Engineer: What surface of the target does the binder cover?

Analyst: A patch of helices and loops on NusB, a transcription antitermination protein from Actinomycetaceae, where aromatic and aliphatic side chains lie among charged ones. The binder is a 65-residue minibinder that presents two helices to it. Every structure and binding effect described here is computed, not measured.

Engineer: The target sequence is MSNEERTQQRRNNGRKGRSLQRQRALDVLYEADVRGAEHDLASLLEERSQLSPSQQPIQKYGQLIVSTYAEWADDVDSMIEAASPQWALARMSVVDRNLLRIGATELMYLDVPTAIVVKEITALVRDFSTDKAVGFTMGVLNRIAEIRSEETSGRDTSE
The starting binder, our first template, is SKEEEVAKKIKDIFDMYEGLLNFLYAMISNAVARGDKEYAELALENYEKAIKERGEEIREVLKEL

A model of the two together, with the target as the first chain:
Amino acid sequence: MSNEERTQQRRNNGRKGRSLQRQRALDVLYEADVRGAEHDLASLLEERSQLSPSQQPIQKYGQLIVSTYAEWADDVDSMIEAASPQWALARMSVVDRNLLRIGATELMYLDVPTAIVVKEITALVRDFSTDKAVGFTMGVLNRIAEIRSEETSGRDTSE
Amino acid sequence: SKEEEVAKKIKDIFDMYEGLLNFLYAMISNAVARGDKEYAELALENYEKAIKERGEEIREVLKEL
């Protein structure tokens, strides 16, 4: 394993597959957020999908997360705020709100089981945010799953 | 003891911010590798904010001495 590969492994915290692609989605969403460029997210995603001198590009599953969020951003953000009535998105840390966007997108649109989303997102919170945020983000994601369950109970069985 | 309790709290504060500071370092590093000074400076501002917040929390704990 080359020195560059060892450096990449340390920066990835040993993640592979879909777990790594969630981390790459955070990188893209974070950049868009701090630049105030969330409405240009498709352009940023395209740029970050190309080869980079220091980092492997975001790949298919990460691209799917970011593009799905970009398409449904208003609905995703509204759901997060509904699940967190005491805490507006704008007041959350940049890392925490974008991890919630990833998790909410997976719950609402990508058919990922709640247990998997909670496990994966809280692992990223532990690694890339503060420990205080673990309980908060877990609570918000579980509440989103509850709201969605109540909504599907009140509708026909269409899939 | 009081001194041991304060030392533990300070260590916990450093540990609490370690992940965030590592993430922000990675964002700065990615920006620099692309030659993107503007993004590097934005990520650095967030890094500096996190360090300042950590220092503020440590100062509050030091009042217990």
């Amino acid at each position: 394993m080359s020195n560059e590969e060892r450096t990449q492994q340390r920066r990835n915290n040993g993640r592979k597959g879909r777990s790594l692609q969630r981390q790459r989605a955070l990188d893209v969403l974070y950049e868009a957020d701090v630049r105030g460029a969330e409405h240009d997210l498709a352009s940023l995603l395209e740029e970050r999908s190309q080869l980079s001198p220091s980092q492997q590009p975001i790949q298919k599953y990460g691209q799917l997360i970011v593009s799905t969020y970009a398409e449904w951003a208003d609905d995703v953000d509204s759901m997060i705020e509904a699940a967190s009535p005491q805490w507006a998105l704008a007041r959350m840390s940049v890392v925490d709100r974008n991890l919630l966007r990833i998790g909410a997108t997976e719950l609402m649109y990508l058919d990922v089981p709640t247990a998997i989303v909670v496990k994966e997102i809280t692992a990223l919170v532990r690694d890339f945010s503060t420990d205080k945020a673990v309980g908060f983000t877990m609570g918000v994601l579980n509440r989103i799953a509850e709201i969605r369950s109540e909504e599907t109970s009140g509708r026909d069985t269409s899939e | 003891s009081k001194e041991e309790e304060v030392a533990k709290k300070i260590k916990d504060i450093f540990d609490m911010y370690e992940g965030l500071l590592n993430f922000l370092y990675a964002m700065i590093s990615n920006a620099v590798a692309r030659g993107d000074k503007e993004y590097a400076e934005l990520a650095l501002e967030n890094y500096e904010k996190a360090i300042k917040e950590r220092g503020e929390e440590i100062r509050e704990v030091l009042k217990e001495l």

Swaps are always in the binder, and each candidate is compared with the template, the best design so far. Take methionine 16 to leucine, tyrosine 17 to lysine and arginine 34 to glycine. Met16 and Tyr17 rest on the target's Thr130, Met16 also meets its Lys132, and Arg34 pairs with its Glu31.

Analyst: Predicted affinity falls sharply. Leu16 keeps only Thr130, Lys17 finds no steady partner, the salt bridge goes and the binder shifts. Glycine may also loosen the helix, but no one swap can be blamed.

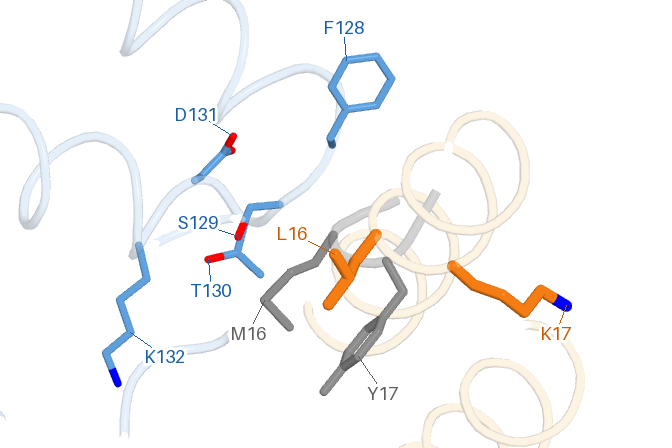
Leu16 and Lys17 near the target's Thr130 and Lys132, with old side chains gray, new ones orange and target residues blue. Dashes in these pictures mark polar contacts in a single prediction; a bond that most other predictions lack is treated as absent in the text.

Engineer: What about glycine 19 to serine? Gly19 grazes the target's Asp127, Phe128 and Ser129.

Analyst: The predicted effect is strongly negative. Ser19 hydrogen-bonds to the Asp127 backbone, but the binder's Met16, Leu20 and Met27 each lose a contact. Even a small side chain here may disturb how the helix sits.

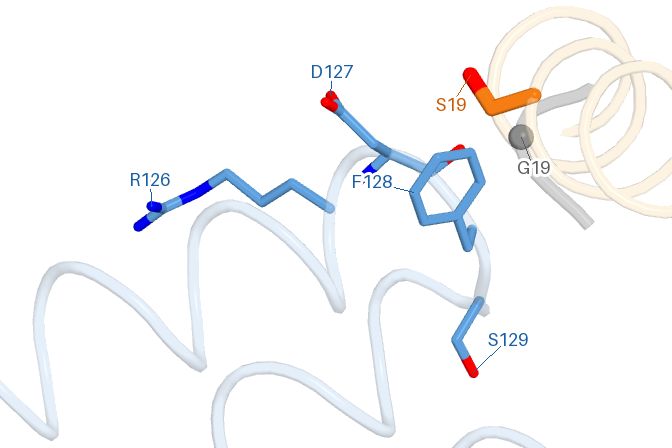
Glycine 19 to serine, beside the target's Asp127 and Phe128.

Engineer: And leucine 42 to arginine? Leu42 lies against the target's Val34 and Arg35.

Analyst: That is a much poorer predicted binder. Arg42 keeps Val34 but loses Arg35, plausibly because the two positive charges repel.

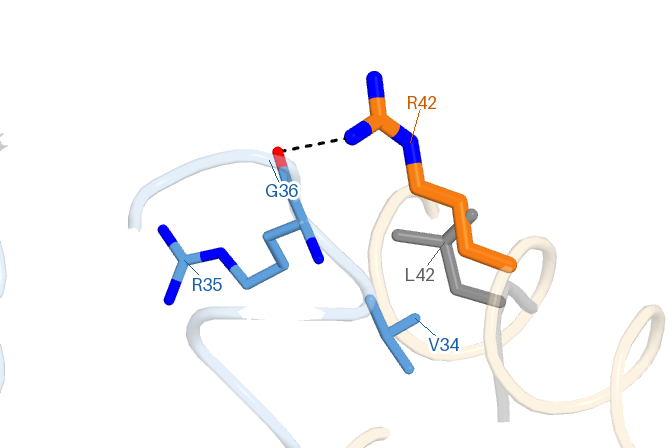
Leucine 42 to arginine, with the target's Val34 and Arg35.

Engineer: Phe23 nestles among the target's Leu26, Tyr30, Val95 and Phe128. How does phenylalanine 23 to leucine fare?

Analyst: It is predicted to diminish binding. Leu23 reaches only Phe128, so in this template the smaller side chain probably leaves the hydrophobic patch underfilled.

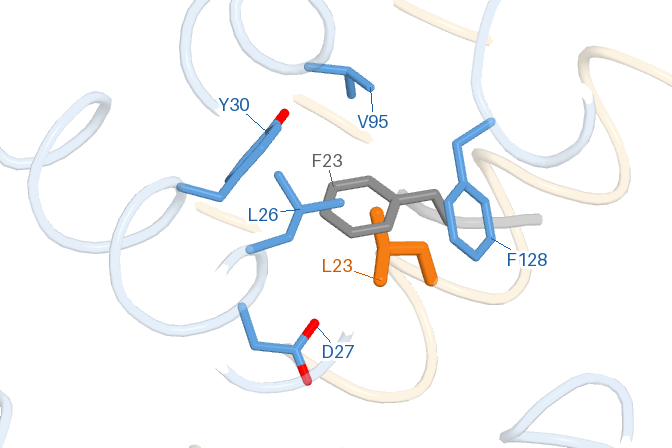
Phenylalanine 23 to leucine, among the target's Leu26, Tyr30, Val95 and Phe128.

Engineer: Consider leucine 20 to asparagine, tyrosine 39 to lysine and glutamate 57 to arginine. On the target, Leu20 touches Ser129, Tyr39 spans Tyr30, Glu31, Val34 and Arg35, and Glu57 pairs with Lys132.

Analyst: Predicted affinity falls steeply, and no reliable bound arrangement emerges. Placing positive charges near Arg35 and Lys132 could contribute, though the swaps cannot be separated.

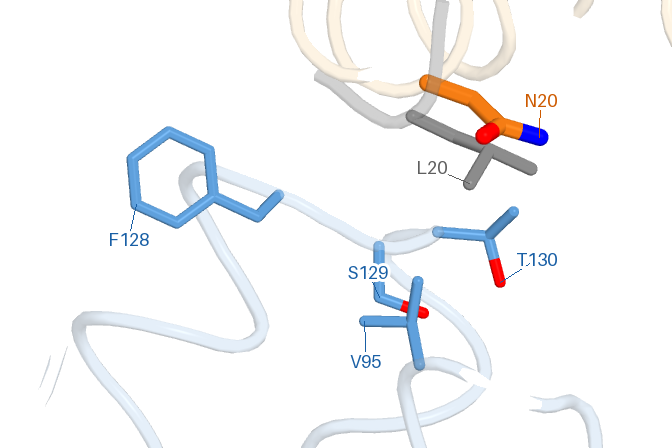
Leucine 20 to asparagine, overlaid on the template's pose near the target's Phe128 and Ser129.

Engineer: How about tyrosine 17 to serine, phenylalanine 23 to leucine and leucine 42 to isoleucine? The originals touch the target at Thr130, the Phe128 patch, and Val34 and Arg35, respectively.

Analyst: The predicted effect is heavily negative, and the binder's placement becomes uncertain. Trimming or reshaping several packing residues at once may leave too little to seat it.

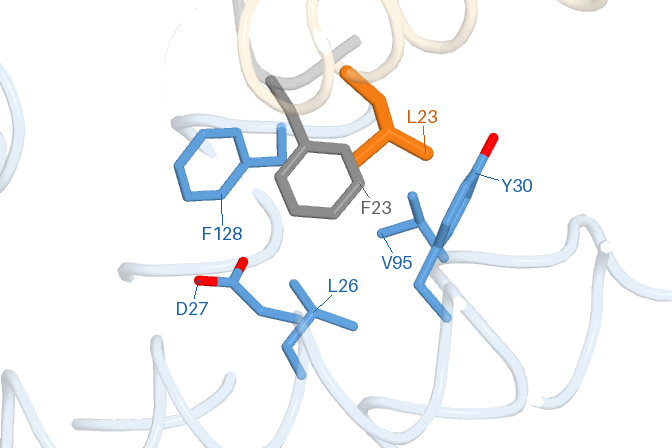
Phenylalanine 23 to leucine, with the target's Tyr30, Val95 and Phe128.

Engineer: What of leucine 42 to tyrosine alone, at that contact with the target's Val34 and Arg35?

Analyst: It is predicted to diminish binding greatly. With no dependable pose, contacts cannot explain why, though a long ring with a polar tip may fit poorly there.

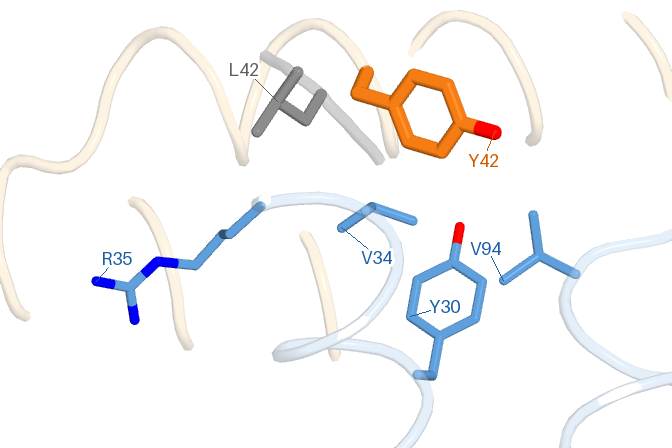
Leucine 42 to tyrosine, near the target's Val34 and Arg35.

Engineer: Asn46 hydrogen-bonds to the target's Tyr30. What does asparagine 46 to glutamate do?

Analyst: It gives a better predicted binder, which becomes the template. Glu46 trades that bond for packing against the target's Val34. The binder's Asn30 gains a hydrogen bond to the target's Ser54, and its Asp36 a salt bridge to Arg48, while some packing elsewhere is lost. Both gains also appear in poorer candidates, so the contacts do not fully explain this result.

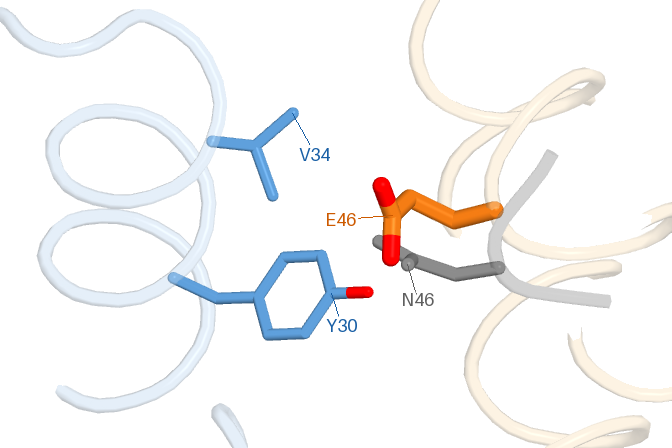
Asparagine 46 to glutamate, beside the target's Tyr30 and Val34.

Engineer: Now take leucine 20 to glutamine, asparagine 30 to tyrosine and tyrosine 39 to arginine. Leu20 brushes the target's Val95 and Phe128, Asn30 bonds to its Ser54 and Gln55, and Tyr39 lies on its Glu31 and Arg35.

Analyst: Predicted affinity falls a long way, with no convincing placement. Losing Asn30's hydrogen bonds or bringing another positive charge toward Arg35 might each matter.

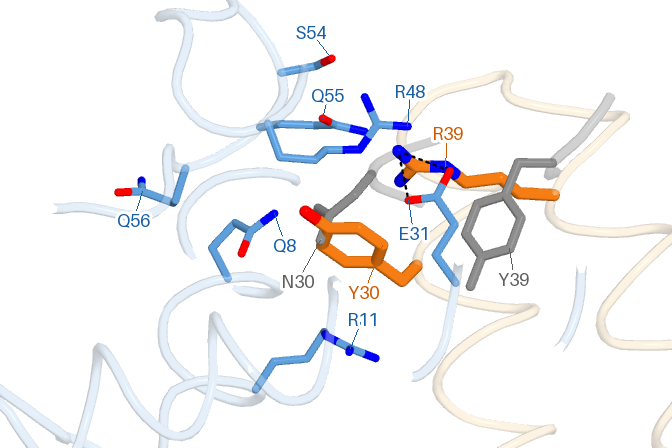
Tyrosine 39 to arginine and asparagine 30 to tyrosine, with the target's Glu31, Arg48, Ser54 and Gln55.

Engineer: And phenylalanine 23 to leucine, methionine 27 to tyrosine and alanine 43 to valine? Phe23 fills the patch by the target's Phe128, Met27 touches its Asp27, and Ala43 has no steady partner.

Analyst: The predicted effect is positive, and all three swaps enter the template. The binder's Tyr27 hydrogen-bonds to the target's Asp27 and packs against that residue and Tyr30. Leu23 again touches just Phe128, and Val43 skims Tyr30. The binder's Tyr39 regains Val34, and its Glu57 regains Lys132. Since Leu23 alone was unfavorable earlier, the new ring may compensate for the lost one, but no candidate isolates it.

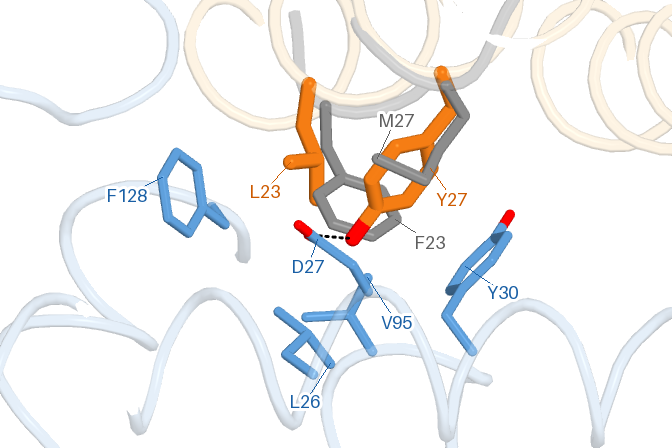
Phenylalanine 23 to leucine and methionine 27 to tyrosine, by the target's Asp27, Tyr30 and Phe128.

Engineer: What about leucine 23 to isoleucine, glutamate 38 to aspartate and tyrosine 39 to glutamine? Leu23 meets the target's Phe128, Glu38 grazes its Arg35, and Tyr39 covers its Glu31, Val34 and Arg35.

Analyst: This is a far poorer predicted binder, without a trustworthy pose. Every candidate replacing Tyr39 has lost its placement, which suggests the broad ring matters, although other swaps always accompany that one.

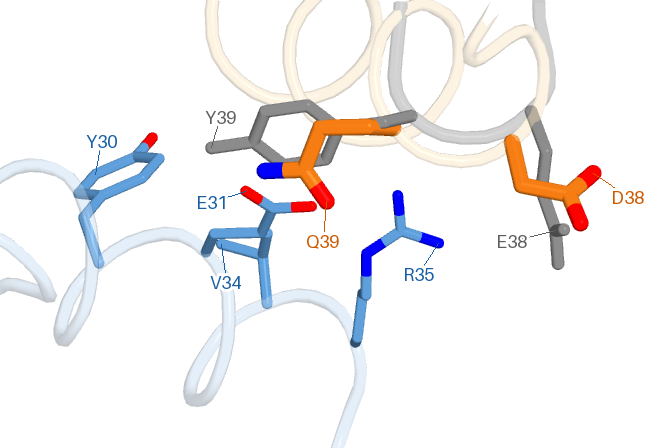
Tyrosine 39 to glutamine and glutamate 38 to aspartate, overlaid on the template's pose by the target's Glu31, Val34 and Arg35.

Engineer: Asn30 hydrogen-bonds to the target's Ser54. How does asparagine 30 to phenylalanine compare?

Analyst: Predicted affinity falls. Phe30 spreads over the target's Arg48, Leu51, Ser52 and Pro53, but the hydrogen bond goes, and the binder's Arg34 loses its bridge to Glu31. The added packing apparently does not repay those polar links.

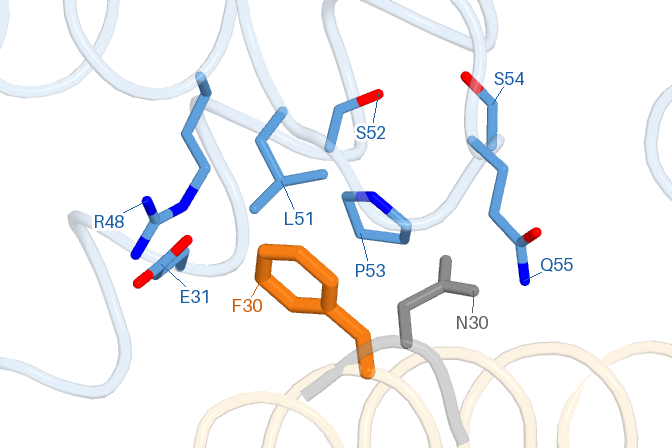
Asparagine 30 to phenylalanine, near the target's Arg48, Pro53 and Ser54.

Engineer: And methionine 16 to leucine by itself? Met16 rests on the target's Thr130.

Analyst: The predicted effect is negative. Leu16 touches both Ser129 and Thr130, yet the binder's Glu57 loses its bridge to the target's Lys132. A branched side chain may suit this loop less well than flexible methionine.

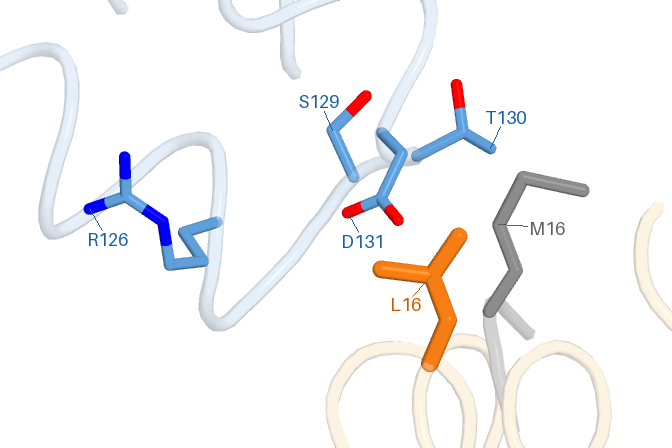
Methionine 16 to leucine, beside the target's Ser129 and Thr130.

Engineer: Take methionine 16 to histidine, glycine 19 to histidine and leucine 23 to tyrosine. The originals line the target's Asp127, Phe128 and Thr130.

Analyst: Together they are predicted to diminish binding severely. Tyr23 reaches the target's Gln23, Leu26 and Phe128 and bonds to its Asp27. However, both histidines make only glancing contact, and the binder's Glu57 bridge is lost. The added bulk may crowd this face of the helix.

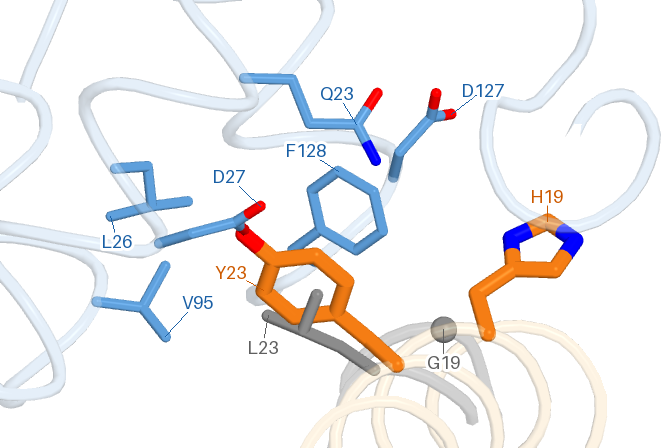
Leucine 23 to tyrosine and glycine 19 to histidine, with the target's Asp27, Asp127 and Phe128.

Engineer: What does glycine 19 to tyrosine do, where Gly19 just brushes the target's Asp127 and Phe128?

Analyst: It makes a poorer predicted binder. Tyr19 packs against both residues, so lack of contact is not the explanation. The ring may hinder the helix's close approach.

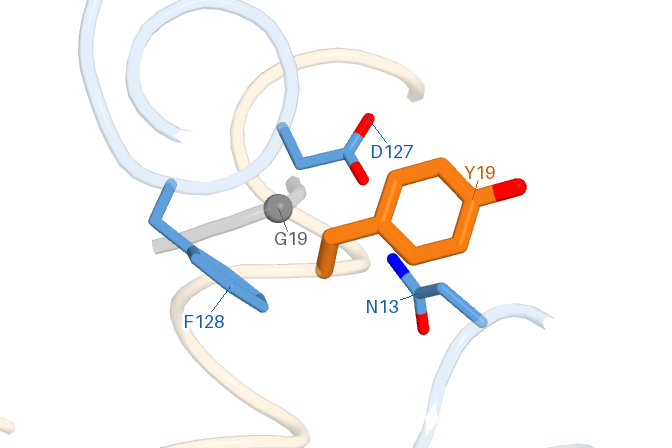
Glycine 19 to tyrosine, by the target's Asp127 and Phe128.

Engineer: And glycine 19 to histidine alone, facing those same residues?

Analyst: Predicted affinity falls here too. His19 packs against both and hydrogen-bonds to the backbone of the target's Arg126. With serine, tyrosine and histidine all unfavorable despite new contacts, glycine's value probably lies in taking up so little room.

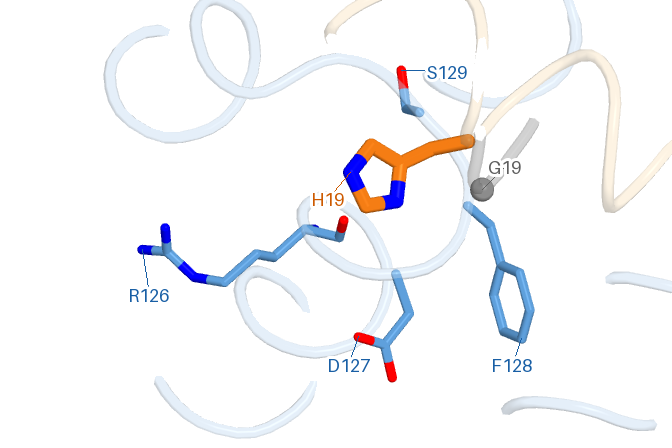
Glycine 19 to histidine, with the target's Arg126, Asp127 and Phe128.

Engineer: Leu20 only skims the target's Val95, Asp127 and Phe128. What about leucine 20 to lysine?

Analyst: Predicted binding is essentially unchanged, so the template stays. Lys20 makes similarly faint contacts, including with the target's Ser93 and Ser129. This position seems peripheral enough to tolerate a charge.

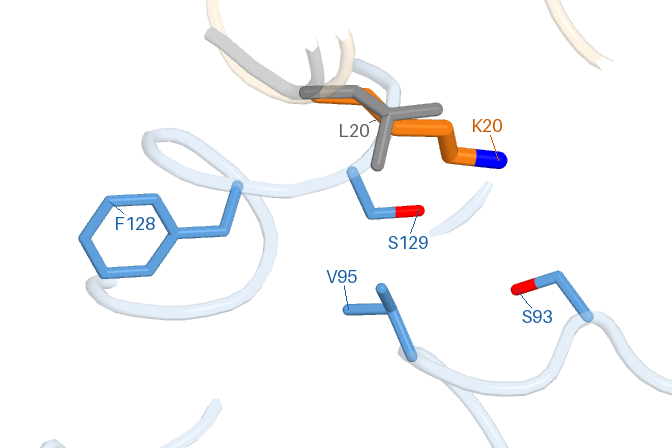
Leucine 20 to lysine, near the target's Ser93, Phe128 and Ser129.

Engineer: Consider serine 29 to valine, leucine 42 to phenylalanine and glutamate 57 to threonine. Ser29 has no steady partner, Leu42 sits on the target's Val34 and Arg35, and Glu57 pairs with its Lys132.

Analyst: The predicted effect is negative. Phe42 keeps both contacts, while neither Val29 nor Thr57 engages the target. The missing salt bridge is a plausible cause, though the other swaps may share responsibility.

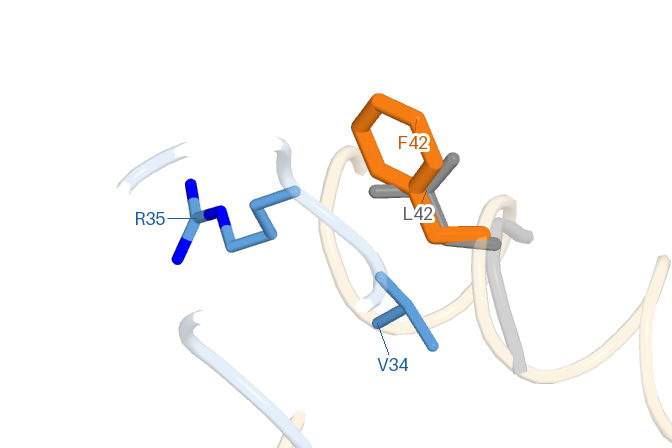
Leucine 42 to phenylalanine, beside the target's Val34 and Arg35.

Engineer: How about tyrosine 27 to phenylalanine, arginine 34 to histidine and glutamate 38 to aspartate? Tyr27 bonds to the target's Asp27, Arg34 pairs with its Glu31 and leans on Arg48, and Glu38 grazes its Arg35.

Analyst: Predicted affinity falls sharply. Phe27 keeps the packing but has no hydroxyl for the hydrogen bond. His34 leaves Glu31 for the target's Ser52 and Pro53, and Asp38 makes no lasting contact. Losing the links to both acidic residues probably matters, though their shares are unknown.

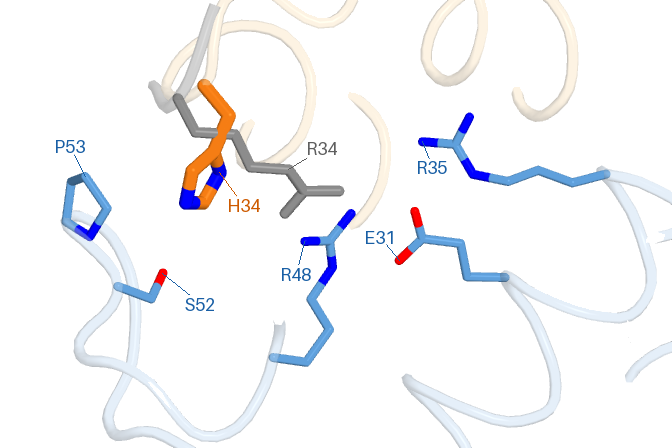
Arginine 34 to histidine, with the target's Glu31, Arg48, Ser52 and Pro53.

Engineer: Which design comes out best overall?

Analyst: The template carrying asparagine 46 to glutamate, phenylalanine 23 to leucine, methionine 27 to tyrosine and alanine 43 to valine. It is a far better predicted binder than the start, with a confidently modelled interface.

Its sequence is SKEEEVAKKIKDIFDMYEGLLNLLYAYISNAVARGDKEYAELVLEEYEKAIKERGEEIREVLKEL

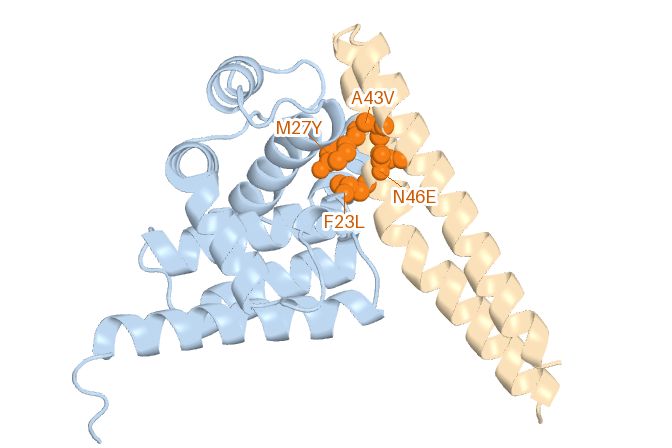
The final complex, with the target pale blue, the binder pale orange and side chains that differ from the start as orange spheres.

Engineer: So what does this target want from a binder?

Analyst: The predictions favor hydrophobic packing framed by matched polar contacts. On the binder's first helix, that means flexible Met16 against the target's Thr130, side-chain-free Gly19, a nonpolar residue at 23 against Phe128, and Leu24 against Tyr30. They favor leucine at 23 only in the company of Tyr27 and Val43, with the tyrosine offering a ring to the target's Tyr30 and a hydroxyl to its Asp27.

On the second helix, they favor broad Tyr39 and aliphatic Leu42 over the target's Val34 and Arg35, along with glutamate at 46. Around these, the binder's Asn30 bonds to the target's Ser54, Arg34 pairs with Glu31, Asp36 with Arg35 and Arg48, and Glu57 with Lys132. Several of these preferences rest on grouped swaps and are less certain.

The predictions disfavor adding a side chain at binder position 19, leucine at 16, arginine or tyrosine at 42, and trading the polar links around position 30 for bulk. A new contact seems worthwhile only if the rest of the interface stays well seated.